# Nanobody variants against the bacterial arginine repressor

The target is the bacterial arginine repressor: MARLGRSTTPHVGHAWRAPLDEGEPVTKSQRQHRVSEIIEAEVVSTAAQIVTHLKKDGIAATQATVTRDLQEIGAVKSRDDDGHRRFKLPEQPSRGSAPLDHLRRMMGEWAVAIDNAGHLVVIRTPPGCAHVVASALDRSSLQGVLGTVAGDDTILVIAKENYGGTTLRDDLCRLSGLEISVKGKK

The starting nanobody, numbered sequentially along its chain, is: QVQLVESGGGVVQPGRSLRLSCAASGFTLSTRNMGWYRQAPGKQRELVAYIFVVVNEKRYADSVKGRFTISRDNSKNTMYLQMNSLKPEDTAVYYCAREDPLDPDGYYWGQGTQVTVSS

Structure prediction before any mutation:
């Protein structure tokens, strides 16, 4: 397979290769991730414009493929403040919206145990189910969450320091229906 | 220093209302799970109402649902308990409590305020 025609020395902050040939395949997930980045970073309103941006990244895709990608990632077209139509990912809903209800359902169905060590909260799930709960956490945009890392049956949720891990653990237990111990001792 | 100061207790007739206040200092109320507990003579301290700040949910004891409302005013760093339709069995010392993130068996407690419901 042909590699890029030239070696350049890009800085480390953007890890994508800049291949110039179209023989280098990417996965569907990789392409969709780039589509998401493009519509958030650029004013684009057509699939053709996204194909052009993907080609600069060395990713070959048809307009039909990009149209399906846009549907699958949930992109919508709306007008920005300047009146330009552009693709956007849906705004995150306010607290108590559908994403929080979805998180409640996923936590209730899949969370087996929740505990914390300092500001690090650990959620256990059945094997293969961590990604479902982690995705719901990411979409809910809970205040107090700095980030998450998911394995196969374990999710690490990092609490922001002003909230702390115990507060976050208790609230996640509340969502999941797991018993929150009411401390009866001082 | 975490300090919690309750006020608003008193003696009232059945069916009347009271509003308790918990003034907090030494921390930002909006980032901590907090609630109201009560202890009647000869009984153990029990949860009355609680706020979960990350998920923005409230929990009430079954005996007070529909009658009591917990709330807070972050600009005043103060938590409230609105107590409507008071009954004699609501007679207790009411305590404001904040979870202690460093002691899973402990809370920070206020001094308590007496509520007495009697004719």
């Amino acid at each position: 397979m042909a590699r890029l025609g030239r070696s350049t020395t890009p800085h480390v902050g953007h890890a994508w290769r800049a291949p110039l040939d179209e023989g280098e395949p990417v996965t569907k997930s990789q392409r969709q991730h780039r589509v998401s980045e493009i519509i958030e970073a650029e004013v684009v309103s057509t699939a053709a414009q996204i194909v052009t941006h993907l080609k600069k990244d060395g990713i070959a895709a048809t307009q039909a493929t990009v149209t399906r990608d846009l549907q699958e990632i949930g992109a919508v077209k709306s007008r920005d403040d300047d009146g330009h139509r552009r693709f956007k990912l849906p705004e995150q809903p306010s607290r108590g919206s559908a994403p929080l209800d979805h998180l409640r359902r996923m936590m209730g169905e899949w969370a087996v145990a929740i505990d914390n060590a300092g500001h690090l909260v650990v959620i256990r799930t059945p094997p293969g189910c961590a990604h479902v709960v982690a995705s719901a956490l990411d979409r809910s945009s809970l205040q107090g969450v700095l980030g998450t890392v998911a394995g196969d049956d374990t999710i690490l949720v990092i609490a922001k320091e002003n909230y702390g891990g115990t507060t976050l653990r208790d609230d996640l237990c509340r969502l999941s229906g797991l018993e929150i111990s009411v401390k009866g001792k001082k | 220093q975490v300090q919690l100061v309750e006020s608003g207790g008193g003696v009232v007739q059945p069916g009347r209302s009271l509003r308790l206040s918990c003034a907090a200092s030494g921390f930002t109320l909006s980032t901590r799970n907090m609630g109201w507990y009560r202890q009647a003579p000869g009984k153990q301290r029990e949860l009355v109402a609680y706020i979960f700040v990350v998920v923005n949910e409230k929990r009430y004891a079954d005996s007070v649902k529909g009658r009591f409302t917990i709330s807070r005013d972050n600009s005043k760093n103060t938590m409230y308990l609105q107590m409507n339709s008071l009954k004699p069995e609501d007679t207790a010392v009411y305590y404001c409590a904040r979870e202690d993130p460093l002691d899973p068996d402990g809370y920070y407690w206020g001094q308590g305020t007496q509520v007495t419901v009697s004719s």

All structures and outcomes here come from computation, and none has been measured in an experiment.

1. The first swap is p.Asn33Tyr in the binder's CDR1, where Asn33 hydrogen-bonds to target Asp171. It is predicted to weaken binding greatly, so the starting sequence remains the working design. The variant cannot be placed reliably on the target. A small amide probably fits beside this carboxylate in a way that a bulky ring cannot.

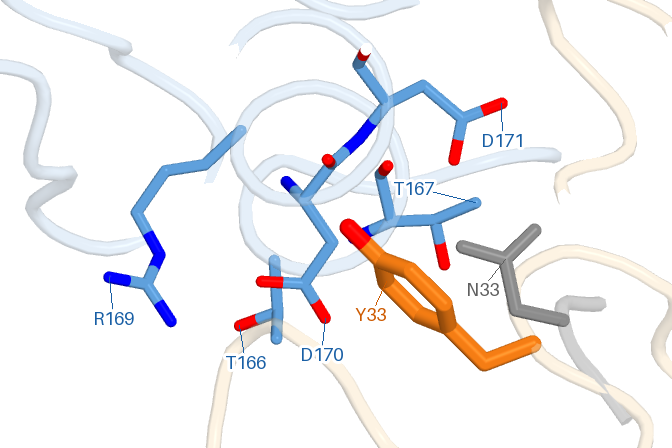
The p.Asn33Tyr swap is overlaid on the earlier pose, with the old side chain gray, the new one orange and target residues, including Thr167, Asp170 and Asp171, blue. Dashes in these pictures mark polar contacts in a single prediction; the text counts only contacts that most of the models share.

2. This step pairs p.Arg59Ser in CDR2 with p.Tyr107Leu in CDR3. Arg59 sits near the like-charged target Arg174, while Tyr107 rests against target Lys183 and hydrogen-bonds to its backbone. The pair is predicted to strengthen binding, and both swaps are kept. Ser59 only grazes Arg174, Leu107 still lies against Lys183, and binder Pro101 gains a backbone-to-backbone hydrogen bond with target Thr166. Relief of repulsion between the arginines is a plausible cause, though the step does not separate the two swaps.

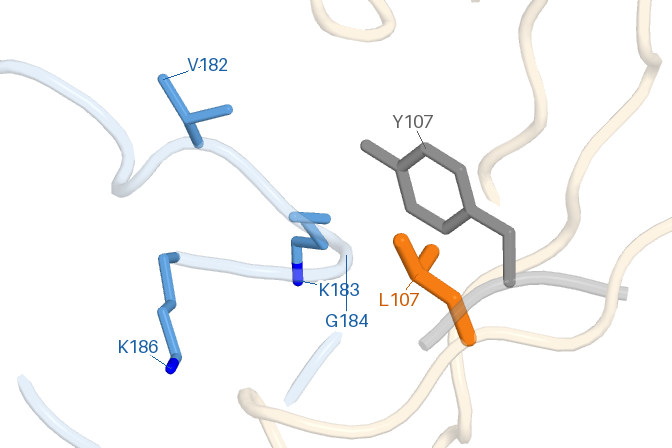
The p.Tyr107Leu swap is shown with target Val182, Lys183, Gly184 and Lys186.

3. Next is p.Glu99Lys in CDR3. Glu99 touches target Thr166 and forms a salt bridge with target Lys183, but it also lies against another acid, target Asp170. Reversing the charge is predicted to strengthen binding, and Lys99 joins the working design. It keeps the Thr166 contact and forms a salt bridge with Asp170. Turning that repulsion into attraction apparently outweighs both the lost bridge to Lys183 and a new closeness to the positive target Arg169.

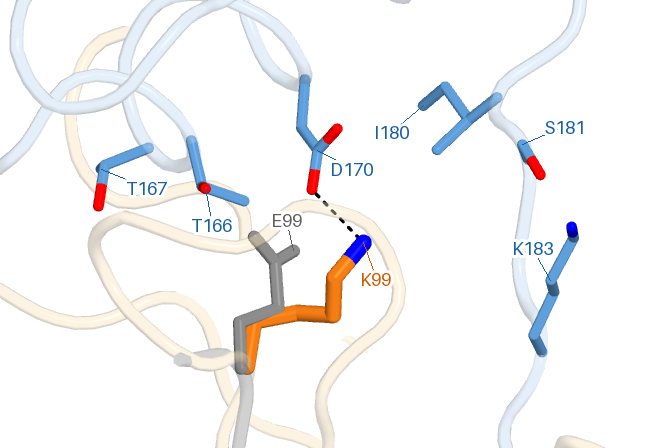
Target Thr166, Asp170, Ser181 and Lys183 are drawn around p.Glu99Lys.

4. Here p.Thr31Val in CDR1 accompanies p.Val53Tyr in CDR2. Thr31 touches target Asn162 and Tyr163 and hydrogen-bonds to the Asn162 backbone, while the backbone of Val53 bonds to target Asp171. Together they are predicted to weaken binding sharply, and neither is kept. No dependable model of the complex emerges. Valine lacks threonine's hydroxyl, and tyrosine may crowd the loop away from Asp171, so either could be responsible.

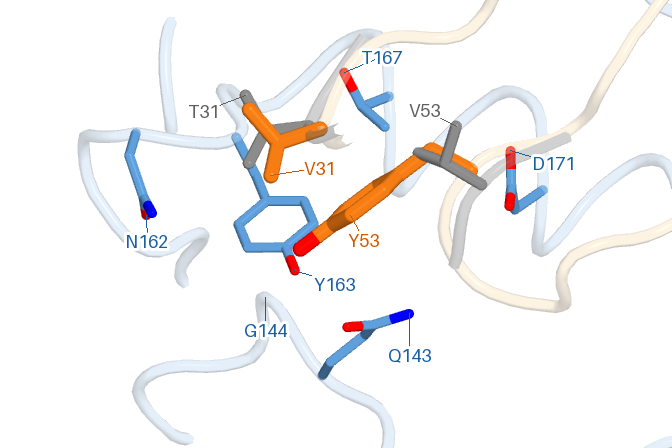
The swaps p.Thr31Val and p.Val53Tyr are laid onto the earlier pose beside target Gln143, Asn162, Tyr163 and Asp171.

5. Two CDR2 swaps come together, p.Phe52Tyr and p.Glu57Gln. Phe52 lies against target Asp170, Asp171, Arg174 and Ile180, and Glu57 forms salt bridges with target Arg104 and Arg174. The prediction is a large weakening of binding, so the working design stands. The variant's position on the target is uncertain. Even small chemical changes can matter: an added hydroxyl may find no room, and a neutral amide cannot form a salt bridge.

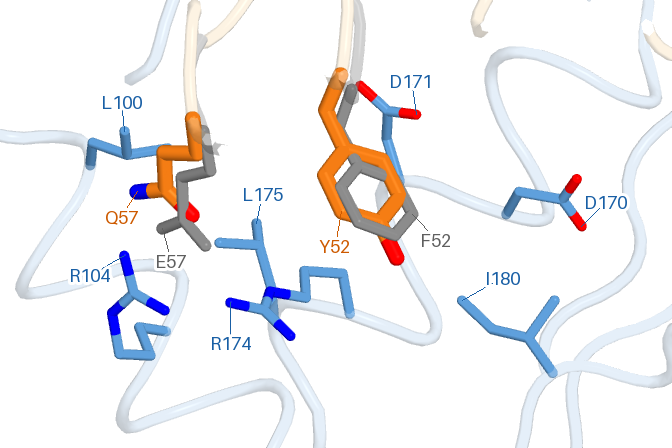
An overlay on the earlier pose shows p.Phe52Tyr and p.Glu57Gln with target Arg104, Asp170, Asp171, Arg174 and Ile180.

6. Leucine replaces two acids through p.Glu57Leu in CDR2 and p.Asp103Leu in CDR3. Glu57 pairs with target Arg104 and Arg174, and the Asp103 backbone hydrogen-bonds to target Thr166. These swaps are predicted to weaken binding greatly and are dropped. No trustworthy pose is available to inspect. As in step 5, the negative charge at binder position 57 is gone, which suggests that it matters, although a second swap accompanies its loss each time.

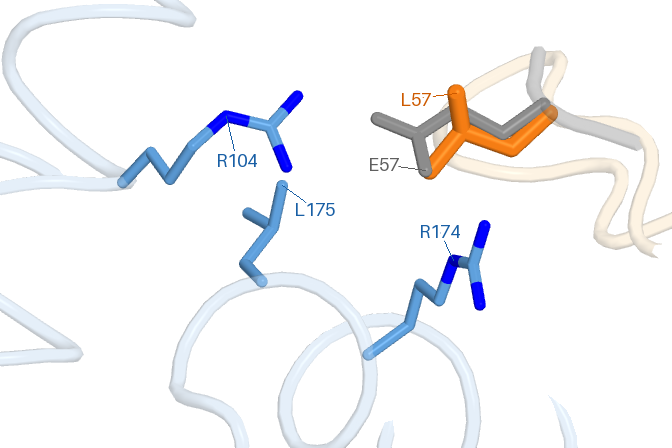
The p.Glu57Leu swap is superimposed on the earlier pose near target Arg104, Arg174 and Leu175.

7. This step combines p.Asn33Thr in CDR1 and p.Phe52Leu in CDR2. Asn33 hydrogen-bonds to target Asp171, and Phe52 covers that residue along with target Asp170, Arg174 and Ile180. Binding is predicted to weaken severely, and both original residues stay. The modelling settles on no clear arrangement. Threonine may not reach Asp171, and leucine may be a poor substitute for a broad, flat ring, but their shares of the loss are unknown.

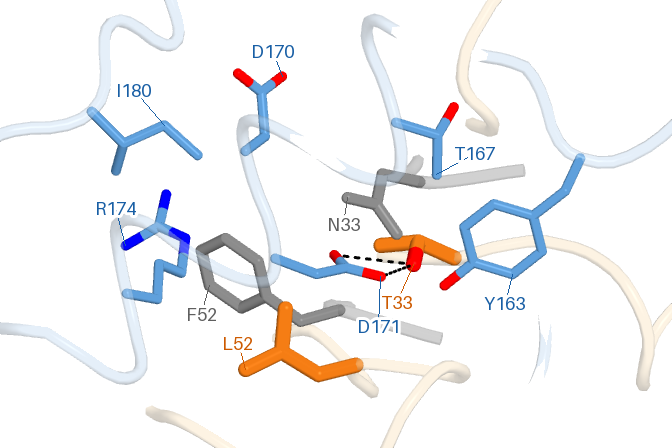
The swaps p.Asn33Thr and p.Phe52Leu appear with target Asp170, Asp171, Arg174 and Ile180.

8. Tryptophan enters at two sites, p.Arg32Trp in CDR1 and p.Lys58Trp in CDR2. Arg32 hydrogen-bonds to the backbone of target Asn162, whereas Lys58 only brushes target Arg174. The combination is predicted to weaken binding by a wide margin and is set aside. With no reliable placement, contacts cannot explain the result. One possibility is that a large indole at either site distorts its loop or obstructs the target.

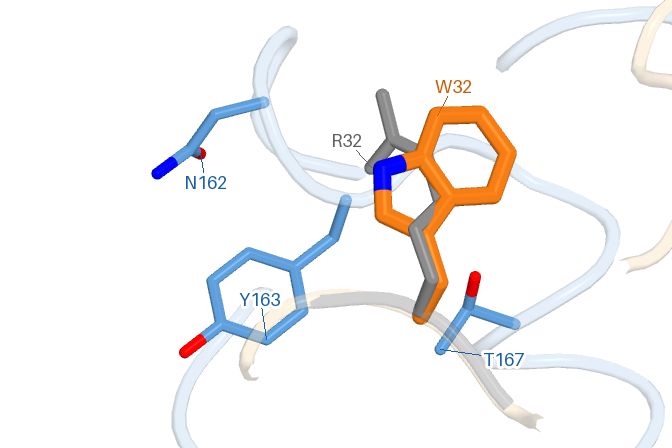
Laid onto the earlier pose, p.Arg32Trp is shown with target Asn162, Tyr163 and Thr167.

9. The swaps here are p.Ser59Arg in CDR2 and p.Asp105Glu in CDR3. Ser59 makes glancing contact with target Arg174, and Asp105 has no persistent partner on the target. The pair is predicted to weaken binding greatly, so neither carries forward. The bound geometry is unresolved. Renewed repulsion between binder Arg59 and target Arg174 would agree with step 2, although an effect of the longer Glu105 cannot be excluded.

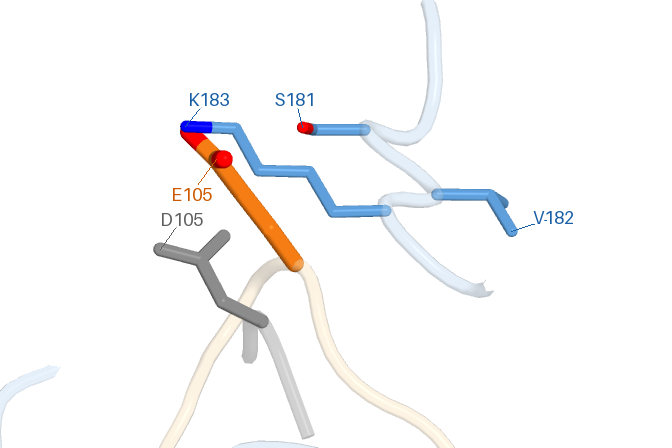
The p.Asp105Glu swap is overlaid on the earlier pose with target Ser181, Val182 and Lys183.

10. Now p.Arg32Ser in CDR1 joins p.Leu102Ile in CDR3. Arg32 bonds to the backbone of target Asn162. Leu102 touches target Gly118 and His119, and its backbone hydrogen-bonds to target Asn116 and Thr166. This variant is predicted to strengthen binding and becomes the working design. Ser32 makes no lasting target contact, Ile102 keeps the backbone bonds and Gly118 but loses His119, and binder Val53 now rests against target Tyr163. These contacts do not clearly explain the gain, which may reflect better seating of the loops.

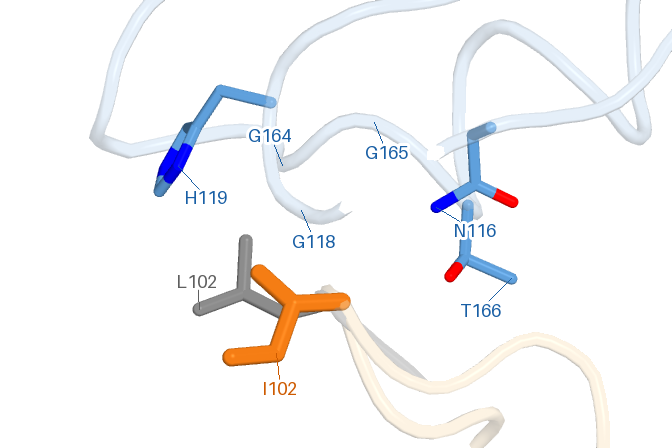
Target Asn116, Gly118, His119 and Thr166 are drawn around p.Leu102Ile.

11. Aromatic residues arrive with p.Val54Phe in CDR2 and p.Asp103Tyr in CDR3. Val54 nestles among target Leu142, Tyr163, Leu168 and Asp171, bonding to the last through its own backbone. Asp103 has a backbone hydrogen bond to target Thr166 and a salt bridge with target Lys185. The swaps are predicted to weaken binding sharply and are discarded. Phe54 loses Leu142 and spreads onto target Gln143, Gly144 and Thr167. Tyr103 scarcely reaches Thr166, the salt bridge disappears, and binder Ile102 loses its bond to Thr166. A ring too large for valine's niche, the lost polar contacts, or both may outweigh the added packing.

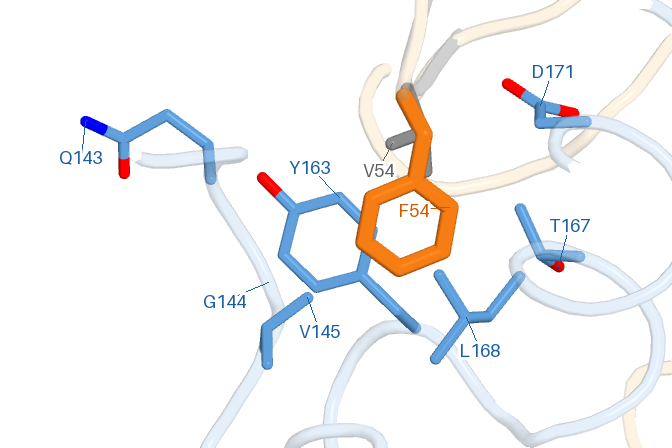
The p.Val54Phe swap is shown among target Gln143, Gly144, Tyr163, Thr167, Leu168 and Asp171.

12. The single swap p.Pro101Leu alters a CDR3 residue whose backbone hydrogen-bonds to target Gly165 and Thr166. It is predicted to leave binding about the same, and proline stays. Leu101 preserves those bonds and adds contact with target Gly164. Meanwhile binder Pro104 comes against Thr166, but binder Lys99 loses its contact there, and binder Ile102 and Asp103 lose their backbone bonds to it. The gains and losses may roughly cancel.

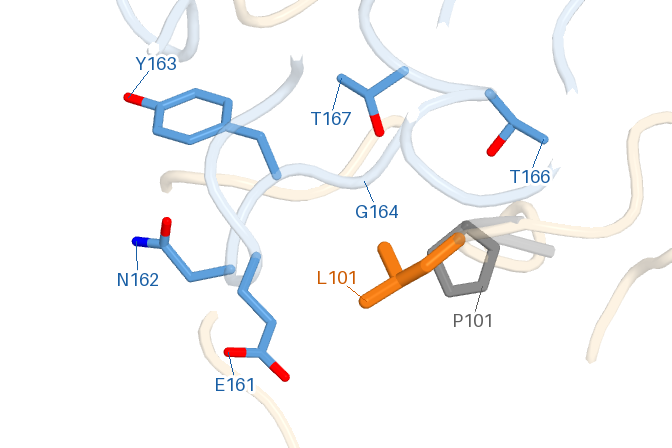
The p.Pro101Leu swap appears beside target Tyr163, Gly164 and Thr166.

13. Also in CDR3, p.Asp100Ser changes a residue that hydrogen-bonds to target Thr166 through its backbone. Predicted binding is essentially unchanged, so the working design keeps aspartate. Ser100 makes the same bond. Because the main chain supplies this contact, the side chain's charge probably contributes little.

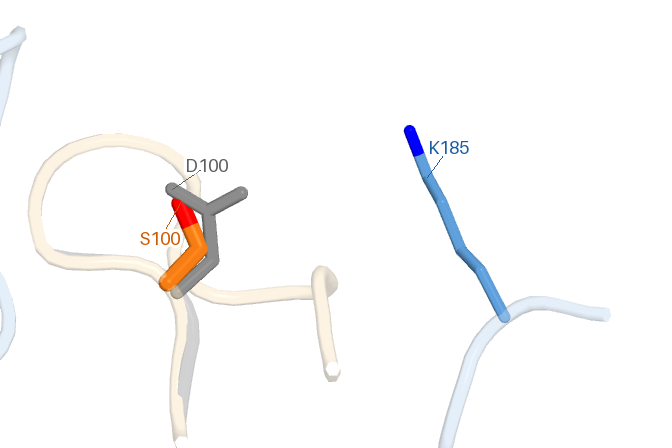
The p.Asp100Ser swap is drawn with target Lys185.

14. With p.Leu107Tyr, a CDR3 position returns to its starting residue. Leu107 lies along target Val182, Lys183 and Gly184. The swap is predicted neither to strengthen nor to weaken binding appreciably, and leucine is retained. Tyr107 touches Val182 and Gly184 and hydrogen-bonds to the backbone of target Ser181. Either side chain seems to suit this loop. That points toward p.Arg59Ser as the useful swap in step 2, although the surrounding sequence has since changed.

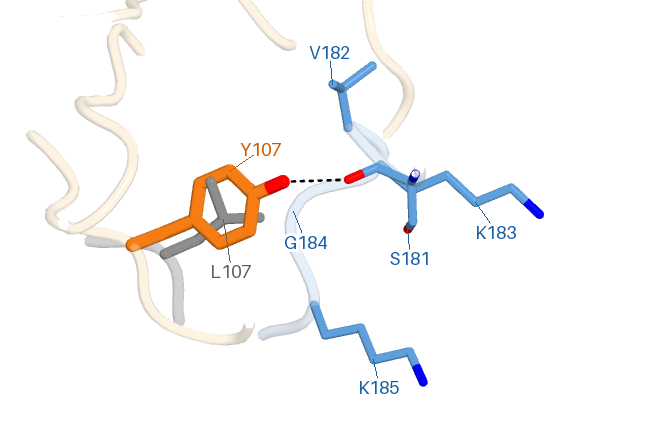
Target residues Ser181 through Lys185 are shown beside p.Leu107Tyr.

15. This step couples p.Val54Tyr in CDR2 with p.Gly106Trp in CDR3. Val54 contacts target Leu142, Tyr163, Leu168 and Asp171, while Gly106 just skims target Lys185. A large weakening of binding is predicted, and both swaps are left out. Tyr54 keeps its backbone bond to Asp171 but trades Leu142 for target Gln143, Gly144 and Thr167, hydrogen-bonding to the Gly144 backbone. Trp106 leans on target Lys185 and Lys186. The resemblance to step 11 suggests that a ring fits poorly at binder position 54 despite touching more residues, though neither step isolates it.

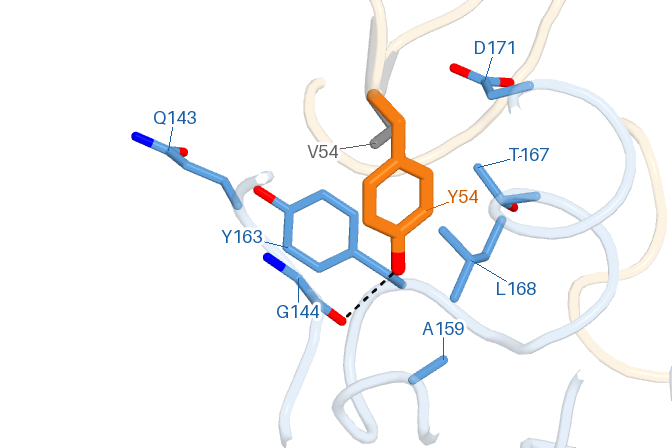
The p.Val54Tyr swap is shown among target Gln143, Gly144, Tyr163, Thr167, Leu168 and Asp171.

16. The swap p.Pro101Asn puts a polar side chain in CDR3, where the proline backbone bonds to target Gly165 and Thr166. Binding is predicted to stay much as it is, and the working design is unaltered. Asn101 retains the backbone-to-backbone bonds and touches target Gly164, while binder Asp100 loses its bond to Thr166. Proline, leucine and asparagine fare alike, so backbone placement probably matters more here than side-chain chemistry.

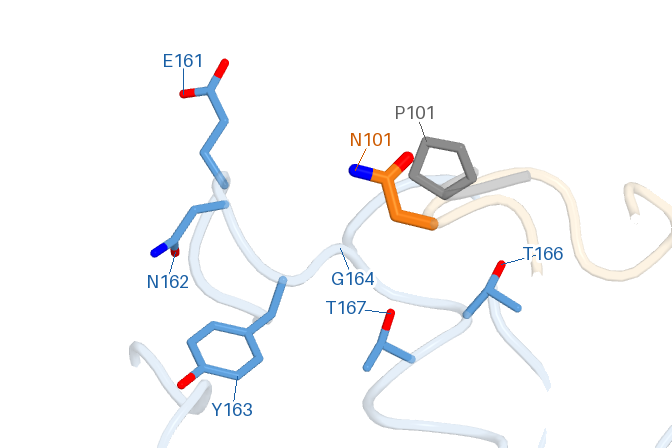
Target Tyr163, Gly164 and Thr166 are drawn near p.Pro101Asn.

The best design overall is the working design from step 10, which is predicted to bind far more strongly than the start. It carries p.Arg32Ser, p.Arg59Ser, p.Glu99Lys, p.Leu102Ile and p.Tyr107Leu.

Its sequence is: QVQLVESGGGVVQPGRSLRLSCAASGFTLSTSNMGWYRQAPGKQRELVAYIFVVVNEKSYADSVKGRFTISRDNSKNTMYLQMNSLKPEDTAVYYCARKDPIDPDGLYWGQGTQVTVSS

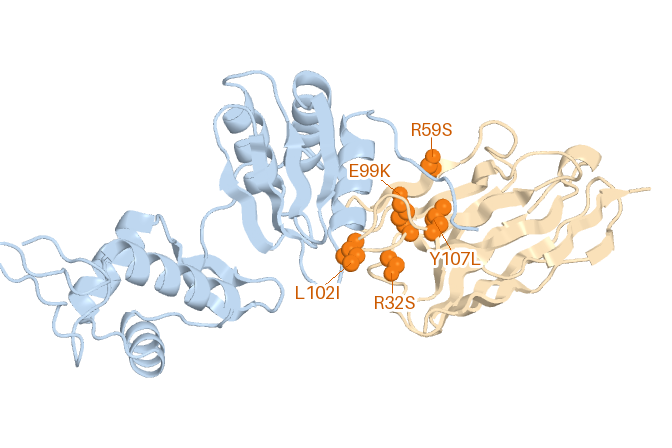
The whole final complex shows the target in pale blue and the binder in pale orange, with side chains that differ from the start as orange spheres.

Against this target, the predictions favor a binder that matches the local charges. The clearest case is lysine at binder position 99, opposite target Asp170. Paired swaps also support keeping binder Glu57 beside target Arg104 and Arg174, and having a small neutral residue instead of arginine at binder position 59.

Around target Asp171, the predictions favor a close fit. Binder Asn33 supplies a small hydrogen-bonding amide, Phe52 a flat nonpolar ring, and Val53 through Val55 backbone hydrogen bonds with compact hydrophobic side chains. Binder Thr31 adds a polar contact with target Asn162. Aromatic residues at binder positions 33, 53 and 54 are best avoided, as are tryptophans at 32 and 58, though of these only position 33 is changed alone.

In CDR3, the predictions favor keeping the backbone of binder residues 100 through 103 against target Thr166, with some freedom of side chain at 100 and 101. The preferred design has Ile102 beside target Gly118 and an acidic Asp103 near target Lys185, while either leucine or tyrosine at binder position 107 can cover the target loop around Val182.